Design review of a minibinder against TnpV

The target is the TnpV protein from Eubacteriales.

Target sequence: MDEKLIQAMHKAIAEGRTKIETTPTGWEIEYFEDEETGLWYPMFELEEEMEIEPSQVPYGMMWKEYLLENKRHEITTLVMTGELNKRMLEIQEMAENYKEKIVKQLLEEQPMPPSDKTLERASHLAHIHQIAEEMTIKDIIEKVV

Starting binder sequence: MLDFSDKEDQKMFIRFLNLVYKRAKKKGLDVEEIMEEAYEAFEKYKKDGDYDELDEVVIKLIQ

Modelled complex:
Amino acid sequence: MDEKLIQAMHKAIAEGRTKIETTPTGWEIEYFEDEETGLWYPMFELEEEMEIEPSQVPYGMMWKEYLLENKRHEITTLVMTGELNKRMLEIQEMAENYKEKIVKQLLEEQPMPPSDKTLERASHLAHIHQIAEEMTIKDIIEKVV
Amino acid sequence: MLDFSDKEDQKMFIRFLNLVYKRAKKKGLDVEEIMEEAYEAFEKYKKDGDYDELDEVVIKLIQ
């Protein structure tokens, strides 16, 4: 939440620059006036949406983009409840754990080349991680909401 | 969607408007315009159960 706007809310409350209006749907909403802009805003609840850094949650970002393209009602609900960023972090952790599990399983089935084959070992690991990534996208990103 | 009491629906509406404001300001959108759009979209959702306008507002906020 913007700290300046929260301060404007508290100042408006203290100065009595508030009003209650009935929405077209019949609900009573209390508003405060921000004197800097002259605009009226609904009273803010103190809950703040968690902030995330996109570069730290690549699977979370993939998941968000998947919902935007394929499950718009679901992402709208998450935004309306303030849960989107929290859920992105949960998806990121779930995807990382799943991928780690899959990589371990694949390496048991397709062991690393001998230790003196440095380039072949690197290529094998990259291949294993690519397969695990594809499975993670299918099983977590495209399935979990 | 679960059914809500009028009080819970009112809380969701206020929370939604606050989130729209915060995200619109952070993205540099026209706050007055998108707040009006959000208001109208929520009213249509409550009247008809129609998510389409809500989806359009949300997409602008999170793209």

Every structure and every effect on binding described here is a computed prediction, not a measurement.

The first step changes glutamate 32 to lysine in the binder's second helix, where the glutamate rests against the target's Leu39. The calculation is indifferent, and the starting design stays. Lys32 makes no lasting contact, which suggests that the glutamate's touch on Leu39 is worth little.

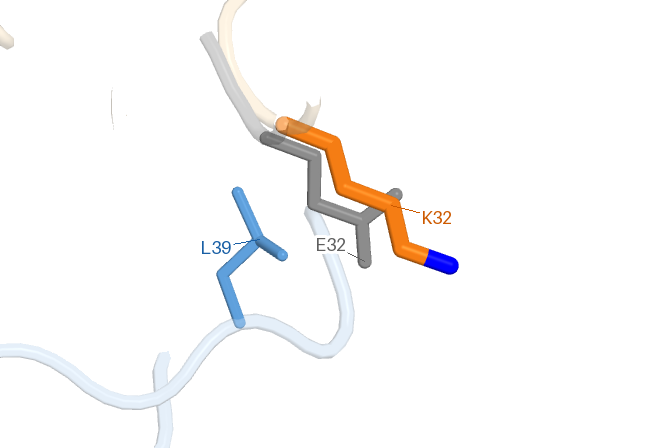
Glutamate 32 to lysine beside the target's Leu39, with the old side chain in gray, the new one in orange and the target in blue. Dashes in these pictures mark polar contacts in a single prediction; the text counts only contacts that most of the models share.

In the third helix, the next swap is aspartate 55 to glutamate. The aspartate lies against the target's Arg72 and hydrogen-bonds to its His73 and Thr76. No real change in binding is expected, and the swap is dropped. Glu55 touches all three residues without the hydrogen bonds, while binder Leu19 gains the target's Val79, perhaps offsetting the loss.

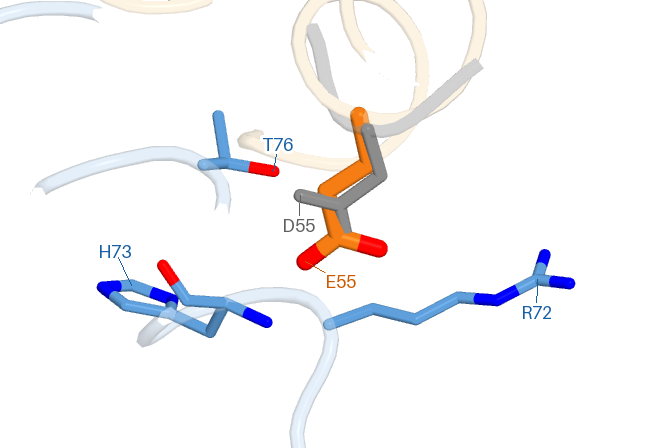
Aspartate 55 to glutamate, with the target's Arg72, His73 and Thr76.

Lysine 11 to glutamine alters a first-helix residue that only grazes the target's Glu45. The calculation has no preference, so the lysine remains. Gln11 finds no stable partner, and the charge seems to matter little in this pose.

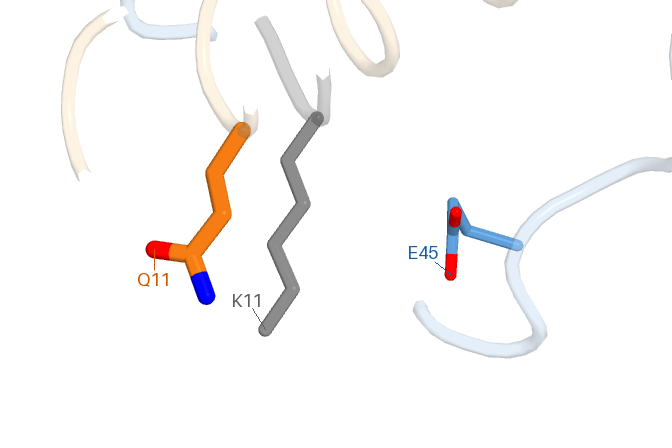
Lysine 11 to glutamine near the target's Glu45.

Glutamate 32 to isoleucine returns to the binder position beside the target's Leu39. It is expected neither to help nor to hurt and is set aside. Ile32 keeps the Leu39 contact, so making that one contact hydrophobic apparently is not enough.

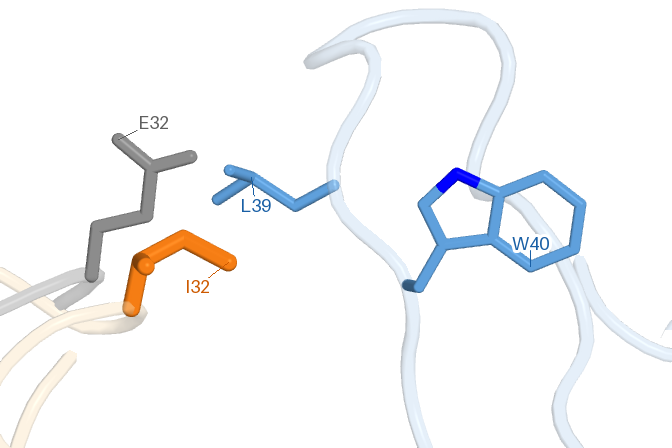
Glutamate 32 to isoleucine, with the target's Leu39 and Trp40.

The next step pairs aspartate 52 to leucine with aspartate 55 to proline. Asp52 brushes the target's His73, while Asp55 engages its Arg72, His73 and Thr76. The calculation disfavors the pair, and it is discarded. The variant cannot be placed reliably on the target. Proline cannot make the aspartate's hydrogen bonds and may disturb the third helix, though its effect is not separated from the leucine's.

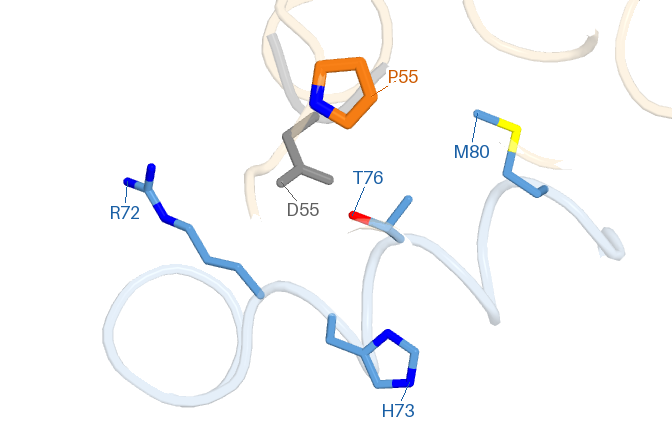
Aspartate 55 to proline, with the target's Arg72, His73, Thr76 and Met80.

Glutamate 43 to tryptophan replaces a second-helix residue that sits against the target's Pro24. Predicted binding is about the same, so the glutamate stays. Trp43 meets the target's Thr23 and Trp27, and binder Leu54 gains Thr76, but binder Lys46 loses Trp27. The large ring may simply trade one contact for another.

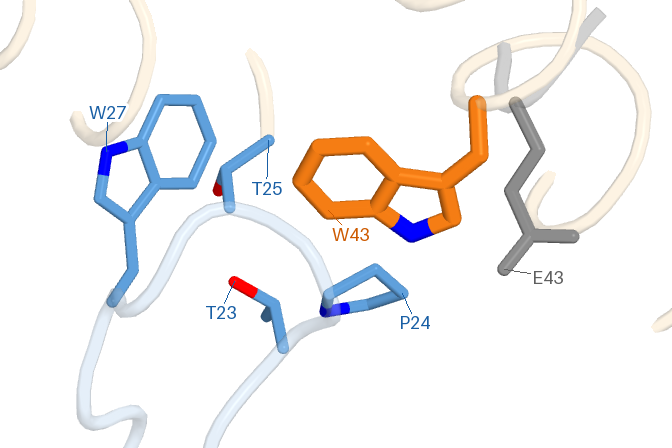
Glutamate 43 to tryptophan, with the target's Thr23, Pro24, Thr25 and Trp27.

Leucine 54 to alanine shortens a third-helix side chain that presses on the target's Met80. The calculation favors it, and this becomes the best design so far. Ala54 only skims the target's Thr76 and Met80, and the binder shifts. Its Phe16 reaches the target's Val79 and its Tyr45 reaches Met80, while its Asp9 and Gln10 leave Trp27 and its Leu17 leaves Pro42. The smaller residue probably lets the aromatic rings settle onto this hydrophobic patch.

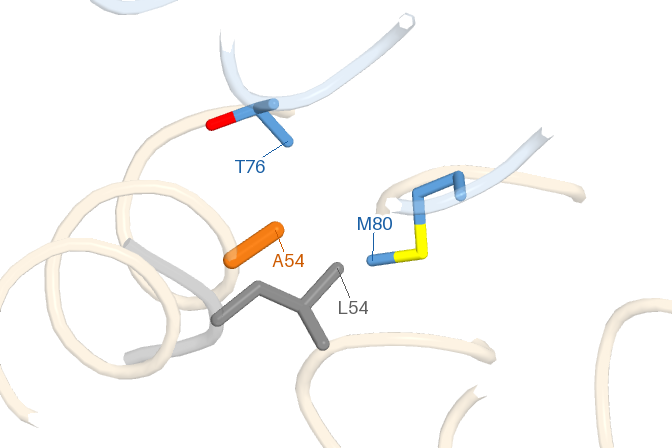
Leucine 54 to alanine, with the target's Thr76 and Met80.

Tyrosine 51 to leucine is then combined with alanine 54 to glycine. Tyr51 lies on the target's His73 and Thr76 and hydrogen-bonds to Thr77, while Ala54 is just within reach of Thr76 and Met80. The pair is expected to hurt badly and is not kept. No dependable pose emerges. Glycine may loosen the helix and leave a gap, but neither swap is tested alone.

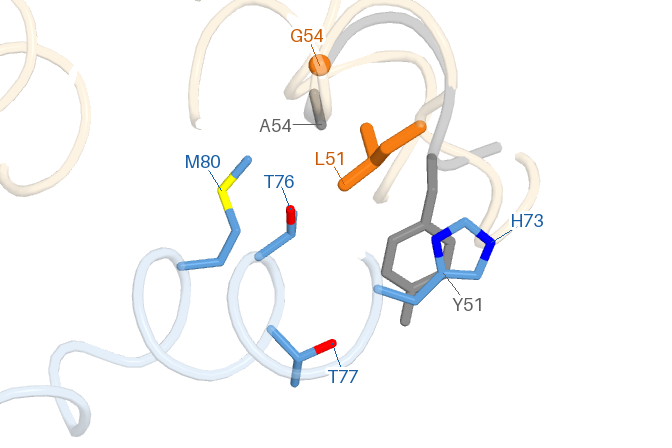
Tyrosine 51 to leucine and alanine 54 to glycine, laid onto the earlier pose, with the target's His73, Thr76, Thr77 and Met80.

Three swaps follow together: arginine 15 to asparagine, tyrosine 51 to leucine and isoleucine 62 to leucine. On the target, the arginine forms salt bridges with Glu45 and Glu47, the tyrosine holds His73, Thr76 and Thr77, and the isoleucine sits among Leu68, Ile75, Val79 and Leu84. The set is expected to help, and all three are carried forward.

In a shifted pose, Asn15 grazes the target's Met80, Thr81 and Gly82, Leu51 contacts its His73 and Met80, and Leu62 keeps its Leu68, Ile75 and Leu84. Binder Leu19 also gains Val79, and binder Asp55 settles against His73. A closer fit along this target helix may outweigh the lost salt bridges, though no single swap can take the credit. Since Leu51 is tolerated here, glycine looks the likelier culprit in the previous step.

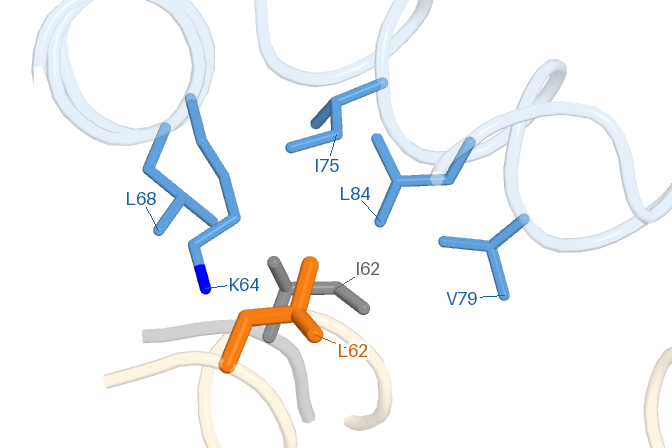
Isoleucine 62 to leucine, with the target's Lys64, Leu68, Ile75, Val79 and Leu84.

Aspartate 55 to asparagine removes the charge from the side chain that touches the target's Arg72 and His73 and hydrogen-bonds to His73 and Thr76. It is disfavored by the calculation, so the aspartate stays. Asn55 keeps both hydrogen bonds and the Arg72 contact but fits less closely against His73. A negative charge beside Arg72 probably matters, which agrees with glutamate being tolerated earlier.

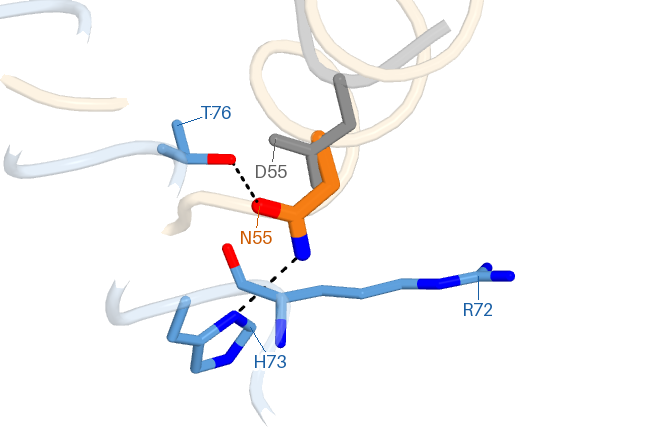
Aspartate 55 to asparagine, with the target's Arg72, His73 and Thr76.

The next step joins phenylalanine 13 to tyrosine, aspartate 55 to glutamate and isoleucine 59 to arginine. Phe13 currently has no stable contact, Asp55 holds its usual partners, and Ile59 leans on the target's Arg72. The calculation strongly disfavors the set, and none is kept. Tyr13 reaches the target's Trp27 and Ile29, Glu55 loses the hydrogen bond to Thr76, and binder Phe16 leaves Val79. Arg59 puts a positive charge next to the target's Arg72, and that repulsion is a plausible cause, though it is not isolated.

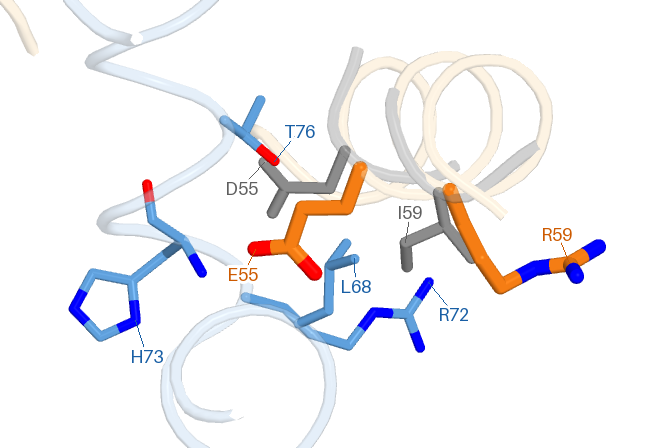
Aspartate 55 to glutamate and isoleucine 59 to arginine, with the target's Leu68, Arg72, His73 and Thr76.

Arginine 23 to threonine replaces a first-helix residue that forms a salt bridge with the target's Glu49. The prediction hardly moves, and the arginine is retained. Thr23 has no lasting partner, the pose shifts, and binder Leu51 leaves the target's Met80. The salt bridge appears dispensable.

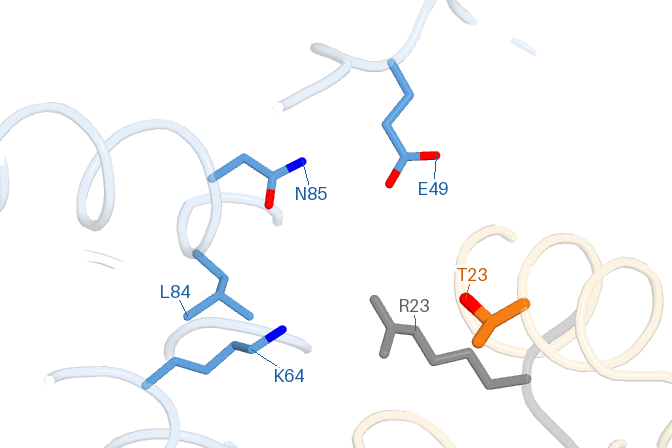
Arginine 23 to threonine, with the target's Glu49, Lys64, Leu84 and Asn85.

Tyrosine 39 to leucine changes a second-helix residue with no consistent target contact at this stage. The calculation favors neither version, so the tyrosine stays. The binder shifts, but Leu39 also finds no partner, which may be why nothing is gained.

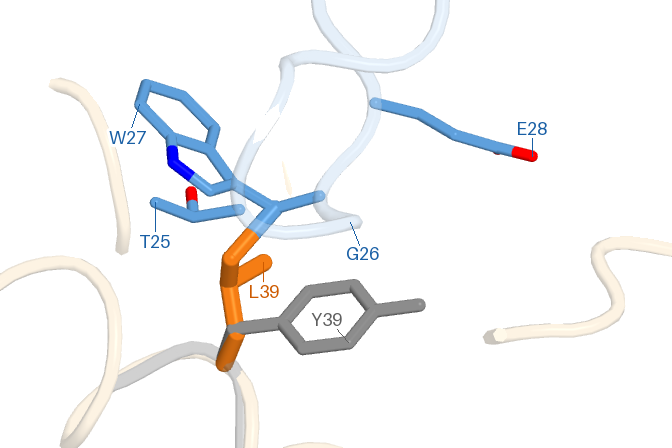
Tyrosine 39 to leucine, with the old binder laid onto the new pose, near the target's Thr25, Gly26, Trp27 and Glu28.

Leucine 17 to phenylalanine, lysine 26 to leucine and glutamate 43 to threonine come as a group. Leu17 brushes the target's Pro42, and the other two hold nothing steadily. Expected binding is essentially unchanged, and the group is dropped. Phe17 and Leu26 find no partners, while Thr43 hydrogen-bonds to the target's Trp27. As the pose moves, binder Leu2 and Phe13 gain Trp27 and binder Asn15 bonds to the Met80 backbone, but contacts with the target's Val79 and Glu49 are lost. Gains and losses seem to cancel.

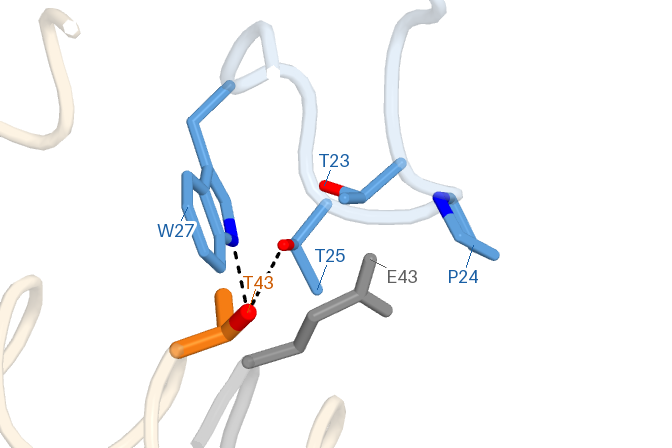
Glutamate 43 to threonine, with the target's Thr23, Pro24, Thr25 and Trp27.

Lysine 46 to isoleucine is paired with aspartate 55 to glutamate. Lys46 has no firm contact here, while Asp55 touches the target's Arg72 and bonds to His73 and Thr76. The pair is expected to hurt and is left behind. Ile46 has no partner either, Glu55 loses Thr76, and although binder Ala54 gains the target's Met80, binder Phe16 and Leu62 lose Val79 and Leu84 respectively. Glutamate was neutral in the starting design, so its extra length may suit this pose less well, or the isoleucine may carry the cost.

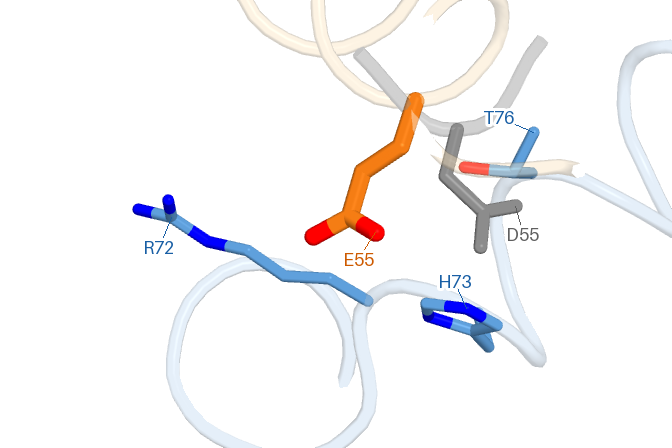
Aspartate 55 to glutamate beside the target's Arg72, His73 and Thr76.

Aspartate 9 to leucine changes a first-helix residue that now lies against the target's Trp27. The swap is favored by the calculation and joins the best design so far. Leu9 stays on Trp27, binder Asp6 hydrogen-bonds to that tryptophan, and binder Phe4 and Met12 reach the target's Thr81, while binder Leu62 loses Leu84. A hydrophobic side chain probably suits the indole ring better than a carboxylate does.

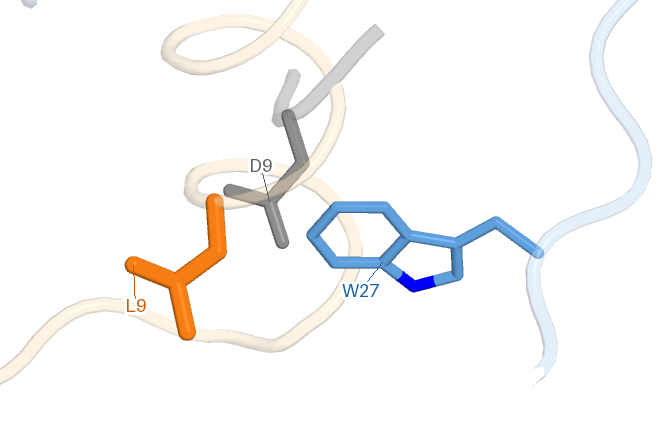
Aspartate 9 to leucine, with the target's Trp27.

Next come aspartate 6 to glutamate and leucine 19 to phenylalanine. Asp6 touches and hydrogen-bonds to the target's Trp27, and Leu19 rests on its Val79. The calculation sees little difference, and neither is adopted. Both new residues keep the same partners, while binder Met12, Phe16 and Glu43 lose contacts, so the added bulk seems to bring no net benefit.

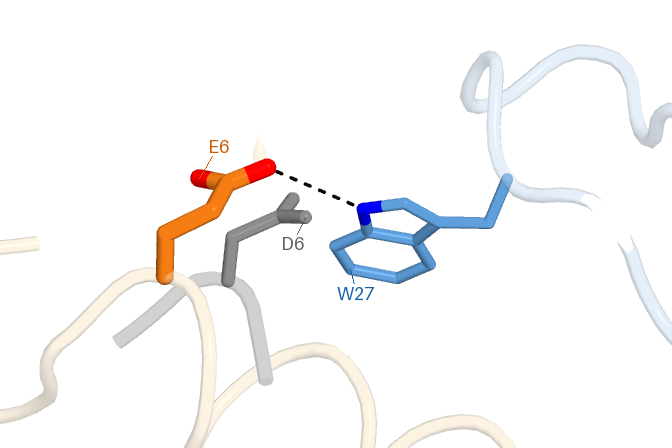
Aspartate 6 to glutamate, with the target's Trp27.

In the second helix, glutamate 32 to leucine is combined with tyrosine 39 to leucine. Glu32 touches the target's Leu39, and Tyr39 now touches its Pro24. Together they are expected to help, and both are kept. Leu32 spans the target's Leu39 and Tyr41, while the binder's Leu39 lightly meets Ile29, Tyr31 and Pro42. Binder Phe13, Ile14 and Asn15 gain the target's Ile29, Glu45 and Met80 respectively, as binder Phe4 and Asp6 let go. Reaching Tyr41, which isoleucine did not do, may explain the gain. The swap at 39 was neutral alone, but in an earlier design, so it may still contribute.

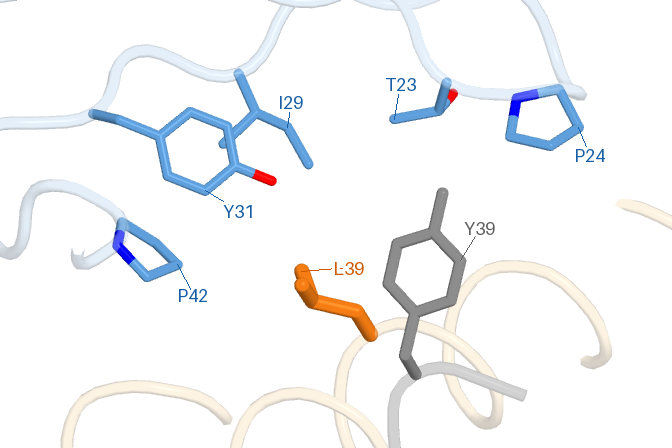
Tyrosine 39 to leucine, with the target's Thr23, Pro24, Ile29, Tyr31 and Pro42.

Lysine 11 to glutamine is then tried with leucine 32 to lysine. Lys11 now forms a salt bridge with the target's Glu47, and Leu32 covers its Leu39 and Tyr41. The calculation disfavors the pair, and it is rejected. Gln11 only grazes the target's Glu45 and Met80, and Lys32 keeps Leu39 but loses Tyr41. Binder Phe13, Ile14 and Tyr21 give up contacts as Phe4 and Asp6 regain theirs. Both new residues were harmless in the starting design, so the cost probably lies in removing interactions that have formed since.

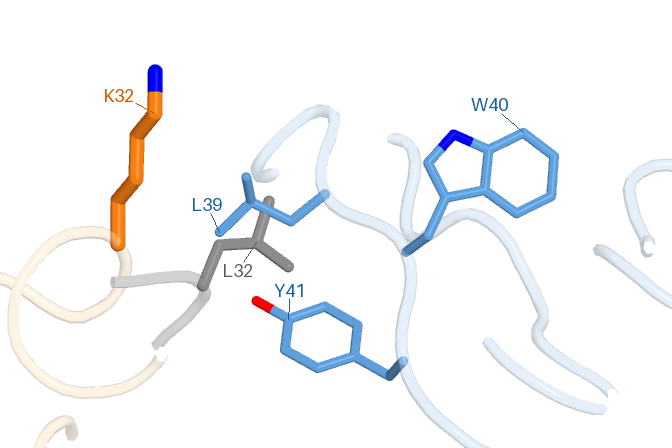
Leucine 32 to lysine, with the target's Leu39, Trp40 and Tyr41.

The best design overall carries Leu9, Asn15, Leu32, Leu39, Leu51, Ala54 and Leu62. The calculation favors it over the start by a wide margin and predicts its interface with confidence.

Final binder sequence: MLDFSDKELQKMFINFLNLVYKRAKKKGLDVLEIMEEALEAFEKYKKDGDLDEADEVVIKLLQ

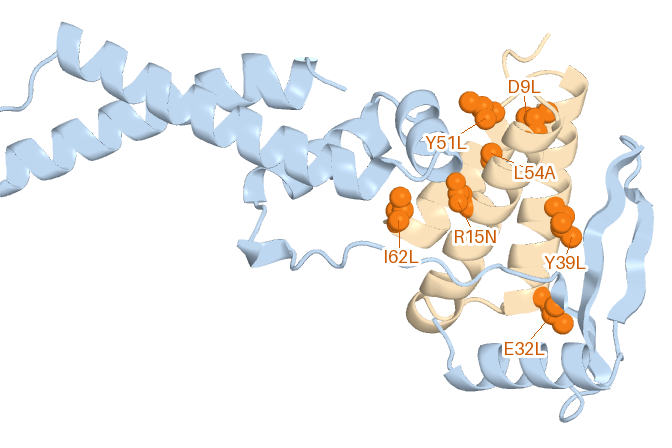
The whole final complex, with the target in pale blue, the binder in pale orange and the side chains that differ from the start as orange spheres.

The predictions favor a binder that covers the target's Val79 and Met80 with hydrophobic and aromatic side chains, here Met12, Phe16, Leu19, Phe42, Tyr45 and Leu51, with a small alanine at 54 apparently making room. Along the same target helix, they favor aspartate at binder position 55 against Arg72, His73 and Thr76, and the best design has aliphatic residues at 58, 59 and 62, the last facing the target's Leu68 and Ile75. Leucine is preferred to aspartate at 9, near the target's Trp27, although binder Gln10, Phe13, Phe42 and Lys46 cover that ring in the final model. Leucine at 32, against the target's Leu39 and Tyr41, is favored together with leucine at 39.

The salt bridges from binder positions 15 and 23 look expendable, while the one from Lys11 may be worth keeping, and larger aromatics at 17, 19 and 43 show no predicted benefit. The calculation argues against removing the charge at 55. On the weaker evidence of combined swaps, it also argues against proline or glycine in the third helix, lysine in place of Leu32, and a positive charge at 59 beside the target's Arg72.